Designing a minibinder for a FeoA-like domain

How can a small helical protein cover a patch of oily side chains that lies among charged ones? That is the problem posed by this site on the ferrous iron transporter FeoA-like domain-containing protein from Aquificaceae. Its strands present leucine, valine and isoleucine, which favor burial, close to arginine, lysine and aspartate, which need water or a polar partner.

The target sequence is: MNMEALQLGQEFTVKHIRDKDNPIMRKLYAMGLKEGKRAKLLLKNGRVYLLRLNNSRLIIDRDLARFIEVA

The starting binder, 92 residues long, is: DEEEIDEEKLEKFLDKYTDELEKLANQAKKEAKKNGISLEKIVKKYRSEYLVDFANAYLAEEDEDEDDEIVFKKAMKVLDLAVKRFVKLLKQ

Folding the sequences together gives this model.
């Protein structure tokens, strides 16, 4: 499913990341956002998601989140 | 017990990234001229694609014990301040 379907506090697994040739998506991938990783949606607002990933916090812009399929 | 966010501390944090912000602003100027992109549109694009990195840099330095809502507010303020600096650089 798309990340926009997640509820606050929901844990998920990253299933697929599209557009990996995009330098921005490659940067997120290098920060630990990769297929198979588990994360948790902590908070969101109208522009970003705040995730817990690898015991730390990471912000992802909502426009980029559409390239990330989760389960 | 909630305190006002210390913007001066966040401004000092961003001082460390002055060179990066200048590089991004120069890149944005070239892209906007080449493609006829308005100031408003190029700012929105760079906020989403690049300037969010400064908020993530802030999150990486913050105390992990701090409340998620407070940390989120501070990170969003860092982003807003970075955008403000970015806009100033675009106008130079």
């Amino acid at each position: 499913m798309n990340m926009e379907a997640l509820q606050l506090g929901q844990e998920f697994t990253v299933k697929h990341i599209r557009d990996k040739d995009n330098p921005i998506m490659r940067k997120l991938y290098a920060m630990g956002l990769k297929e198979g990783k588990r994360a948790k949606l902590l908070l969101k607002n109208g522009r970003v998601y705040l995730l817990r990933l690898n015991n730390s916090r990471l912000i992802i812009d909502r426009d980029l989140a559409r390239f990330i399929e989760v389960a | 017990d909630e305190e006002e966010i210390d913007e001066e501390k966040l401004e000092k944090f961003l001082d460390k990234y002055t060179d990066e912000l200048e590089k991004l602003a120069n890149q944005a100027k070239k892209e906007a001229k080449k493609n006829g992109i308005s100031l408003e549109k190029i700012v929105k694009k760079y906020r989403s694609e690049y300037l969010v990195d400064f908020a993530n840099a802030y999150l990486a330095e913050e105390d992990e014990d701090e409340d998620d809502e407070i940390v989120f507010k501070k990170a969003m303020k860092v982003l807003d301040l970075a955008v403000k600096r970015f806009v100033k650089l675009l106008k130079q």

All structures and binding outcomes described here come from computation rather than experiment. Each round applies a set of mutations to the best binder so far, called the template. Because the mutations arrive together, the part played by any one of them can only be inferred. Mutated residues always belong to the binder, and target residues are identified as such.

1. What happens when the starting design receives R47Q, D68E and F72Y? It is expected to be a much weaker binder, so the starting design remains the template. In helix 3, D68 forms salt bridges with target R52 and R57, whereas the longer glutamate keeps only the bridge to R57 and rests against target L42. Tyrosine at 72 adds a hydrogen bond to target N45 but gives up the phenylalanine's packing on target K44 and L50. These losses plausibly outweigh any relief from Q47, which removes a helix 2 positive charge near the target's own R47.

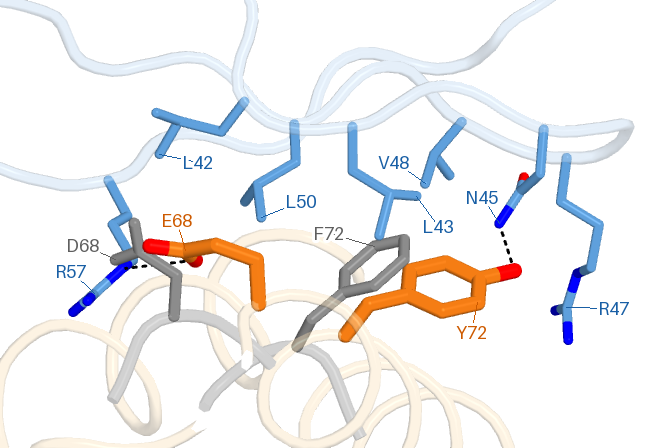
F72Y and D68E are shown with target L42, L43, N45, L50 and R57, with old side chains in gray, new ones in orange and target residues in blue. Throughout, dashed lines are the polar contacts of just the one model drawn; only those that persist from model to model count as bonds in the text.

2. How do S48E, A55G and D68H affect the template? The prediction is a much weaker binder, and the mutations are dropped. The variant cannot be placed reliably on the target, so its contacts are unknown. In the template, S48 hydrogen-bonds to target D61 and D68 pairs with target R52 and R57. Putting an acid beside an acid, removing the arginines' partner and loosening helix 2 with glycine could each contribute.

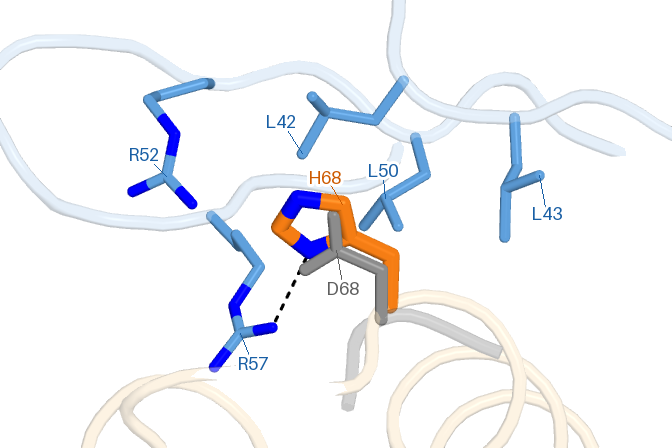
D68H is shown with target L42, L43, L50, R52 and R57.

3. What comes of the nonpolar exchanges V52I, F72I and A75V? They are expected to give a weaker binder and are not kept. V75 gains packing on target I59, but I52 only grazes that residue, where V52 sits against it. Isoleucine at 72 holds target L43 and L50 and adds L42, while losing target K44, N45 and V48. A compact, branched side chain probably cannot span the surface that the flat ring covers.

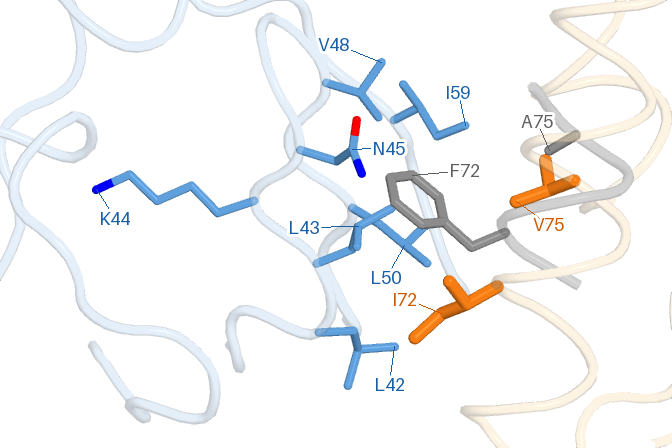
F72I and A75V appear with target L42, L43, K44, N45, V48, L50 and I59.

4. Where do R47E, D53G and D67P leave the design? Predicted binding is about the same, and the template stands. E47 turns a like-charge encounter with target R47 into a salt bridge, and binder L79 and D80 also engage that arginine. G53, however, gives up the aspartate's packing and salt bridge with target K27. Loop position 67 hardly meets the target either way. A gain and a loss may be cancelling.

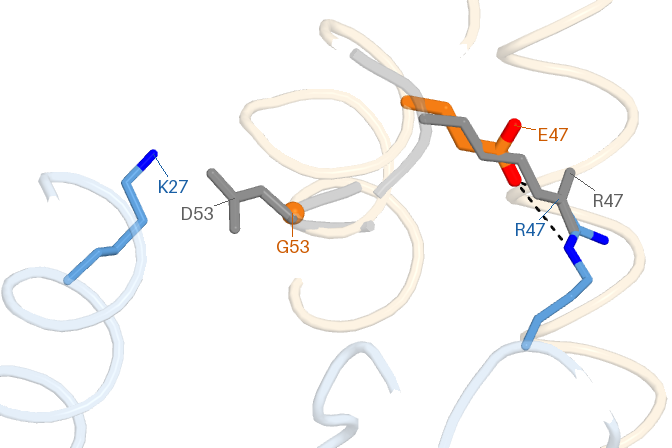
R47E and D53G are shown beside target K27 and R47.

5. What is the effect of S48A, V52T and M76L? This variant is expected to be a stronger binder and becomes the template. A48 packs on target D61 in place of the serine's hydrogen bond, and T52 keeps the valine's contact with target I59. L76 only brushes target N45 and V48, whereas methionine lies against target V48 and I59. Elsewhere, binder D80 gains a salt bridge to target R47 and binder N56 meets target L58, while binder L59 leaves target R57. The mutated residues' own contacts do not explain the gain, which may come from a small resettling of the interface.

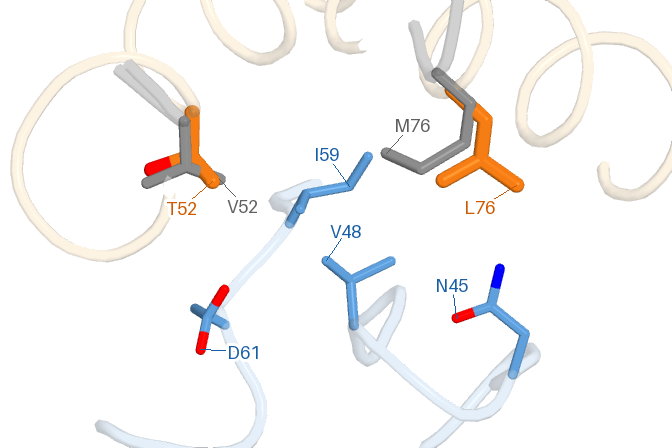
M76L and V52T are drawn with target N45, V48, I59 and D61.

6. How does the new template respond to E49Q, N56A and L59M, all in helix 2? A much weaker binder is expected, and the template is unchanged. N56 packs on target L58 and hydrogen-bonds to the backbone of target I59, and alanine does neither. Q49 contacts target N22 in place of target I24 and K27. M59 spreads across target L50, R57, L58 and I59, but this broader packing apparently cannot make up for the lost hydrogen bonds and contacts.

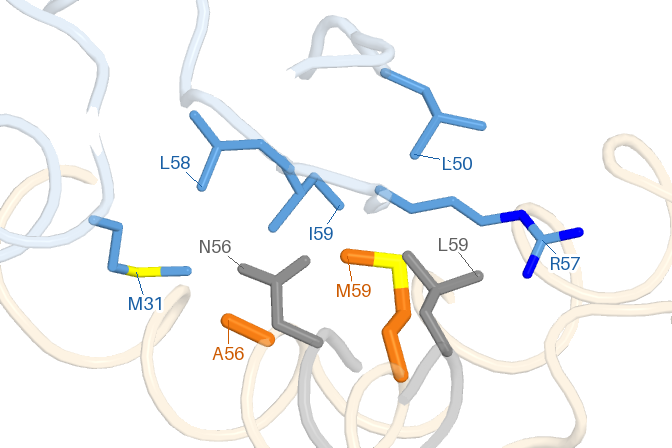
L59M and N56A are shown with target M31, L50, R57, L58 and I59.

7. What follows from D53S, N56Q and E69K? The design is expected to be a weaker binder and is set aside. Q56 keeps the bond to the target I59 backbone, adds another to the target R57 backbone and reaches target M31, while K69 still lies against target L43. However, S53 loses the salt bridge to target K27, and binder E49 and Y50 shift from target I24 toward N22 and P23. The cost may lie in this altered hold on the target's helix, whether from the missing charge or the longer side chain at 56.

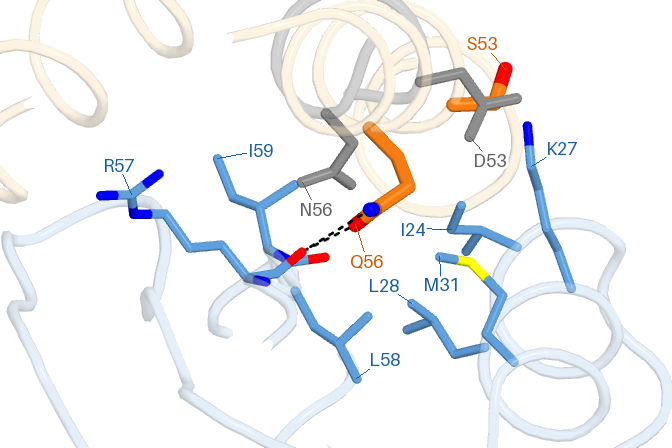
N56Q and D53S appear with target I24, K27, M31, R57, L58 and I59.

8. How does the design fare with D63E, L76H and L79F? It is predicted to be a much weaker binder, so none is retained. Binder loop residue 63 loses its backbone hydrogen bond to target R57. H76 bonds to target N45 and packs on V48, and F79 covers target R47 and V48, both making more contact than the leucines they replace. Meanwhile, binder Y50 and N56 lose their packing on target I24 and L58, respectively. Extra bulk on helix 3 may disturb the seating of helix 2.

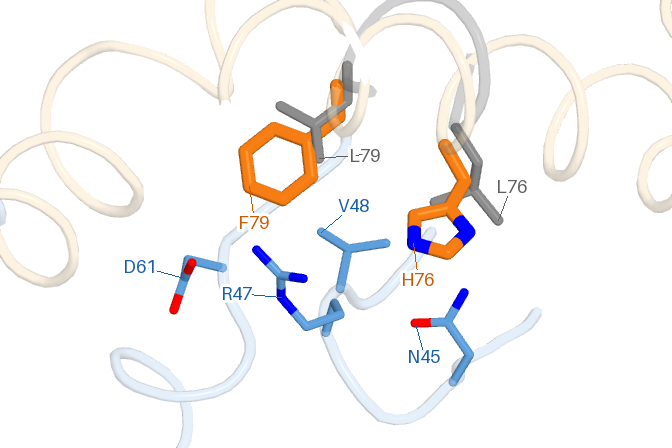
L76H and L79F are shown with target N45, R47, V48 and D61.

9. What do R47E, E66L and V71L do together? The expected result is a weaker binder, and the template stays. E47 again pairs with target R47. L66 preserves the loop's backbone hydrogen bond to target R57, and L71 packs on that arginine as valine does. Binder L59 moves from target L58 to R57. These contacts offer no clear explanation, though removing an acid near target R57 could weaken longer-range attraction.

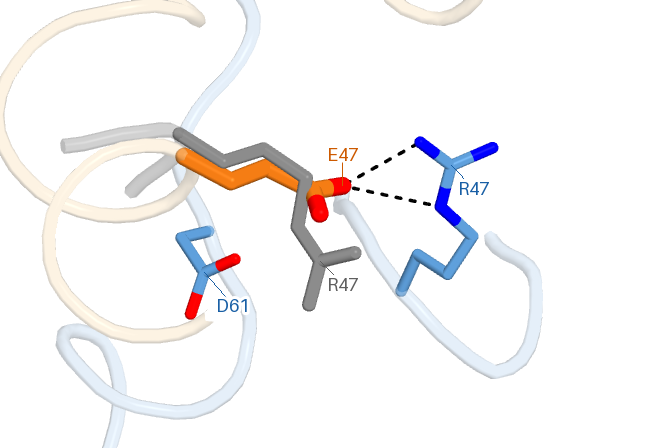
R47E is drawn beside target R47 and D61.

10. What results from K44R, E49I and L59I? A stronger binder is expected, and all three mutations pass into the template. R44 keeps the lysine's salt bridge with target D63. I49 retains the backbone hydrogen bond to target K27 but not the packing on target I24. Binder I59 rests on target R57 instead of L58, and binder L76 now settles against target V48. Such modest shifts do not reveal the cause, although a better fit of the branched isoleucines is one possibility.

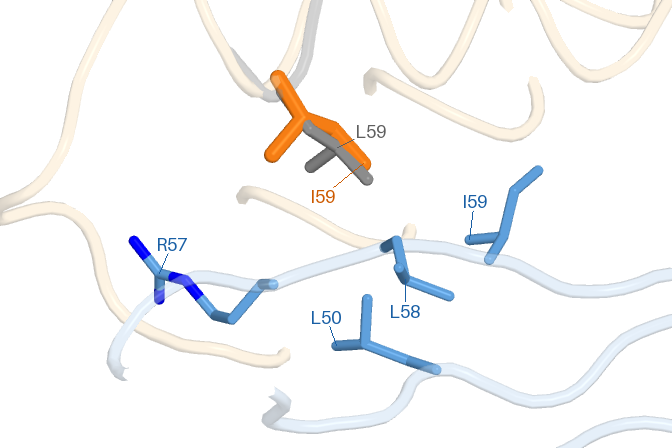
L59I is shown with target L50, R57, L58 and I59.

11. How do K16R, A60E and D65S compare with this template? The variant is expected to bind about equally well and is not adopted. Position 16 in helix 1 and position 60 in helix 2 make no lasting contact with the target before or after, and S65 loses only a glancing touch on target R57. The result fits their peripheral locations.

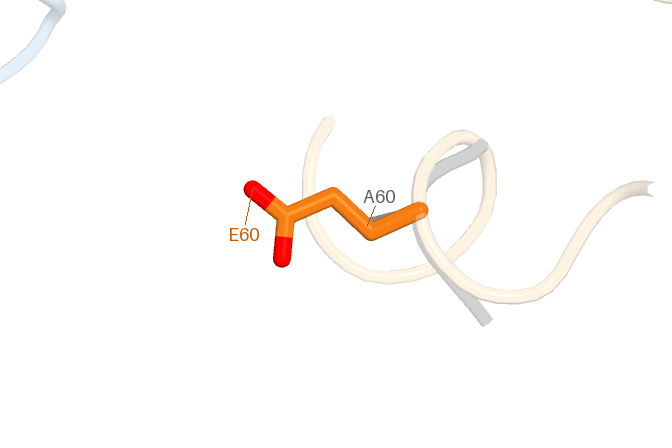
A60E is shown with no target residue near enough to be drawn.

12. What happens with E64P, E69K and V71L? Expected binding is essentially unchanged, as is the template. P64 preserves the backbone hydrogen bond to target R57, presumably through its carbonyl, since proline has no amide hydrogen. K69 packs on target L43 as glutamate does, which suggests that this contact uses the side chain's carbon stem more than its charge. L71 takes over the valine's packing on target R57.

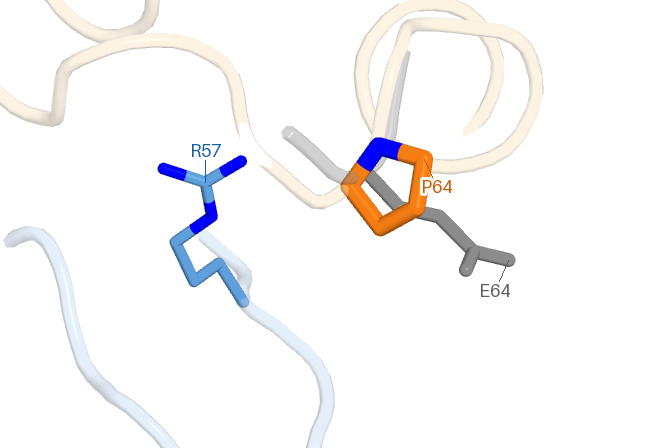
E64P appears next to target R57.

13. What is the outcome of R44K, N56L and A75L? They are predicted to make a weaker binder and are discarded. K44 still pairs with target D63, and L75 only skims target L50 and I59. L56 packs widely, on target K27, L28, M31, L58 and I59, but its side chain cannot hydrogen-bond to the strand. Binder I49 also loses its bond to target K27, and binder T52 and F72 come off target I59. Covering a polar backbone group without giving it a partner is a likely cost.

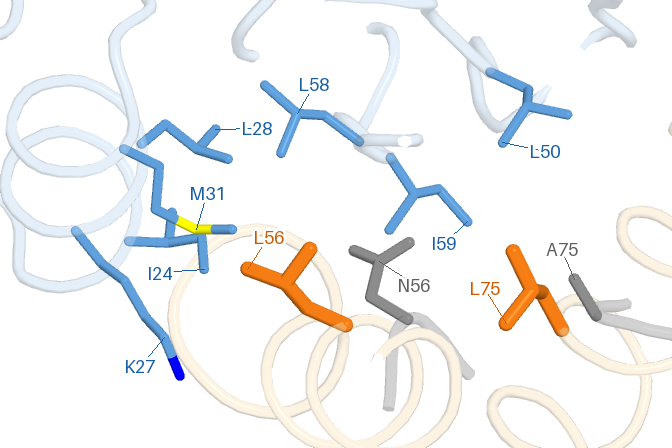
N56L and A75L are shown with target K27, L28, M31, L50, L58 and I59.

14. How does the template take D65W, E66K and F72D? This combination is expected to be a much weaker binder and is not carried forward. W65 reaches target N55 and K66 keeps its backbone bond to target R57, although binder E64 loses its own. D72 forms a salt bridge with target R57, but of the ring's contacts with target L43, K44, N45, V48, L50 and I59, only L50 remains. Placing a charge on this largely nonpolar patch probably costs more than the bridge returns.

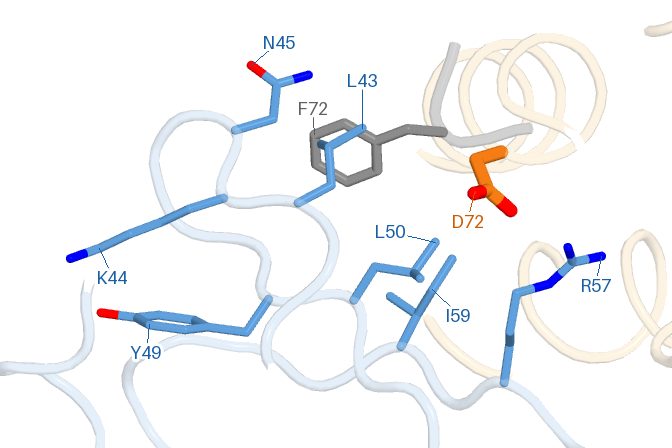
F72D is drawn with target L43, K44, N45, L50, R57 and I59.

15. What do R44K, I59R and D68M bring? The prediction is a much weaker binder, so the template holds. K44 retains the bridge to target D63. M68 packs on target L42, L43 and L50 but forfeits the salt bridges to target R52 and R57. Binder R59 hydrogen-bonds to the target R57 backbone and packs on target R57 and I59. Removing a negative charge and adding a positive one beside these arginines probably spoils the electrostatic match.

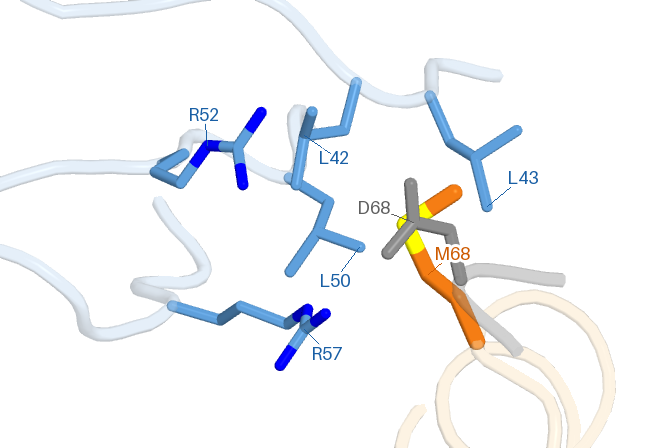
D68M is shown with target L42, L43, L50, R52 and R57.

16. Where do R44H, V71W and F72L lead? A much weaker binder is expected, and the mutations are dropped. H44 has a hydrogen bond to target D63 in place of the salt bridge, and W71 still lies on target R57. L72 keeps target L43, N45 and L50 but loses K44, V48 and I59. Reduced coverage fits the other substitutions at 72, though the lost charge and the bulky tryptophan may share the blame.

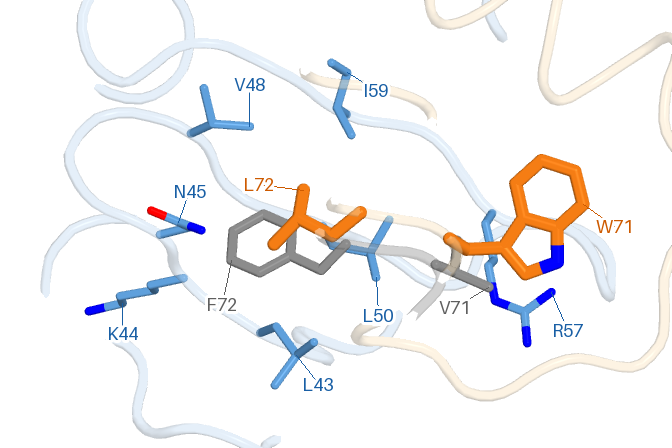
F72L and V71W appear with target L43, K44, N45, V48, L50, R57 and I59.

The best design overall is the template from round 10, which carries K44R, S48A, E49I, V52T, L59I and M76L. It is expected to be a much stronger binder than the starting design, and its interface is modelled with confidence.

Its sequence is: DEEEIDEEKLEKFLDKYTDELEKLANQAKKEAKKNGISLEKIVRKYRAIYLTDFANAYIAEEDEDEDDEIVFKKALKVLDLAVKRFVKLLKQ

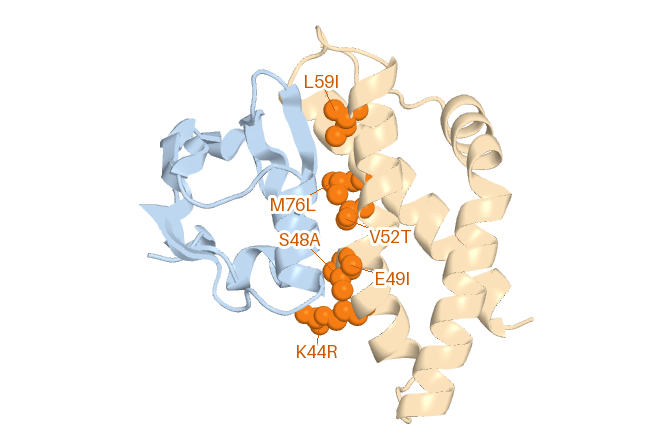
The whole final complex is shown with the target in pale blue, the binder in pale orange and the side chains that differ from the start as orange spheres.

The predictions favor a binder built around F72, D68 and N56, although no round changes any of them alone. Phenylalanine at 72 spans the patch formed by target L43, V48, L50 and I59. Aspartate at 68 pairs with target R52 and R57, and asparagine at 56 offers a short amide to the target I59 backbone. Every variant that replaces one of these is expected to be a weaker binder.

Around them, the favored design has a positive side chain at 44 for target D63, an acid at 53 for target K27, and a loop whose backbone bonds to target R57. It uses small residues at 48 and 52 and branched nonpolar ones at 49, 59 and 76, choices supported only as groups. Positions 16, 60, 64, 65, 69 and 71 each tolerate at least one substitution.

The predictions argue against a charged, hydroxylated or smaller side chain at 72, against removing negative charge near target R52 and R57, and against added bulk at 75, 76 and 79. They also give no support to trading well-placed polar contacts for broader packing.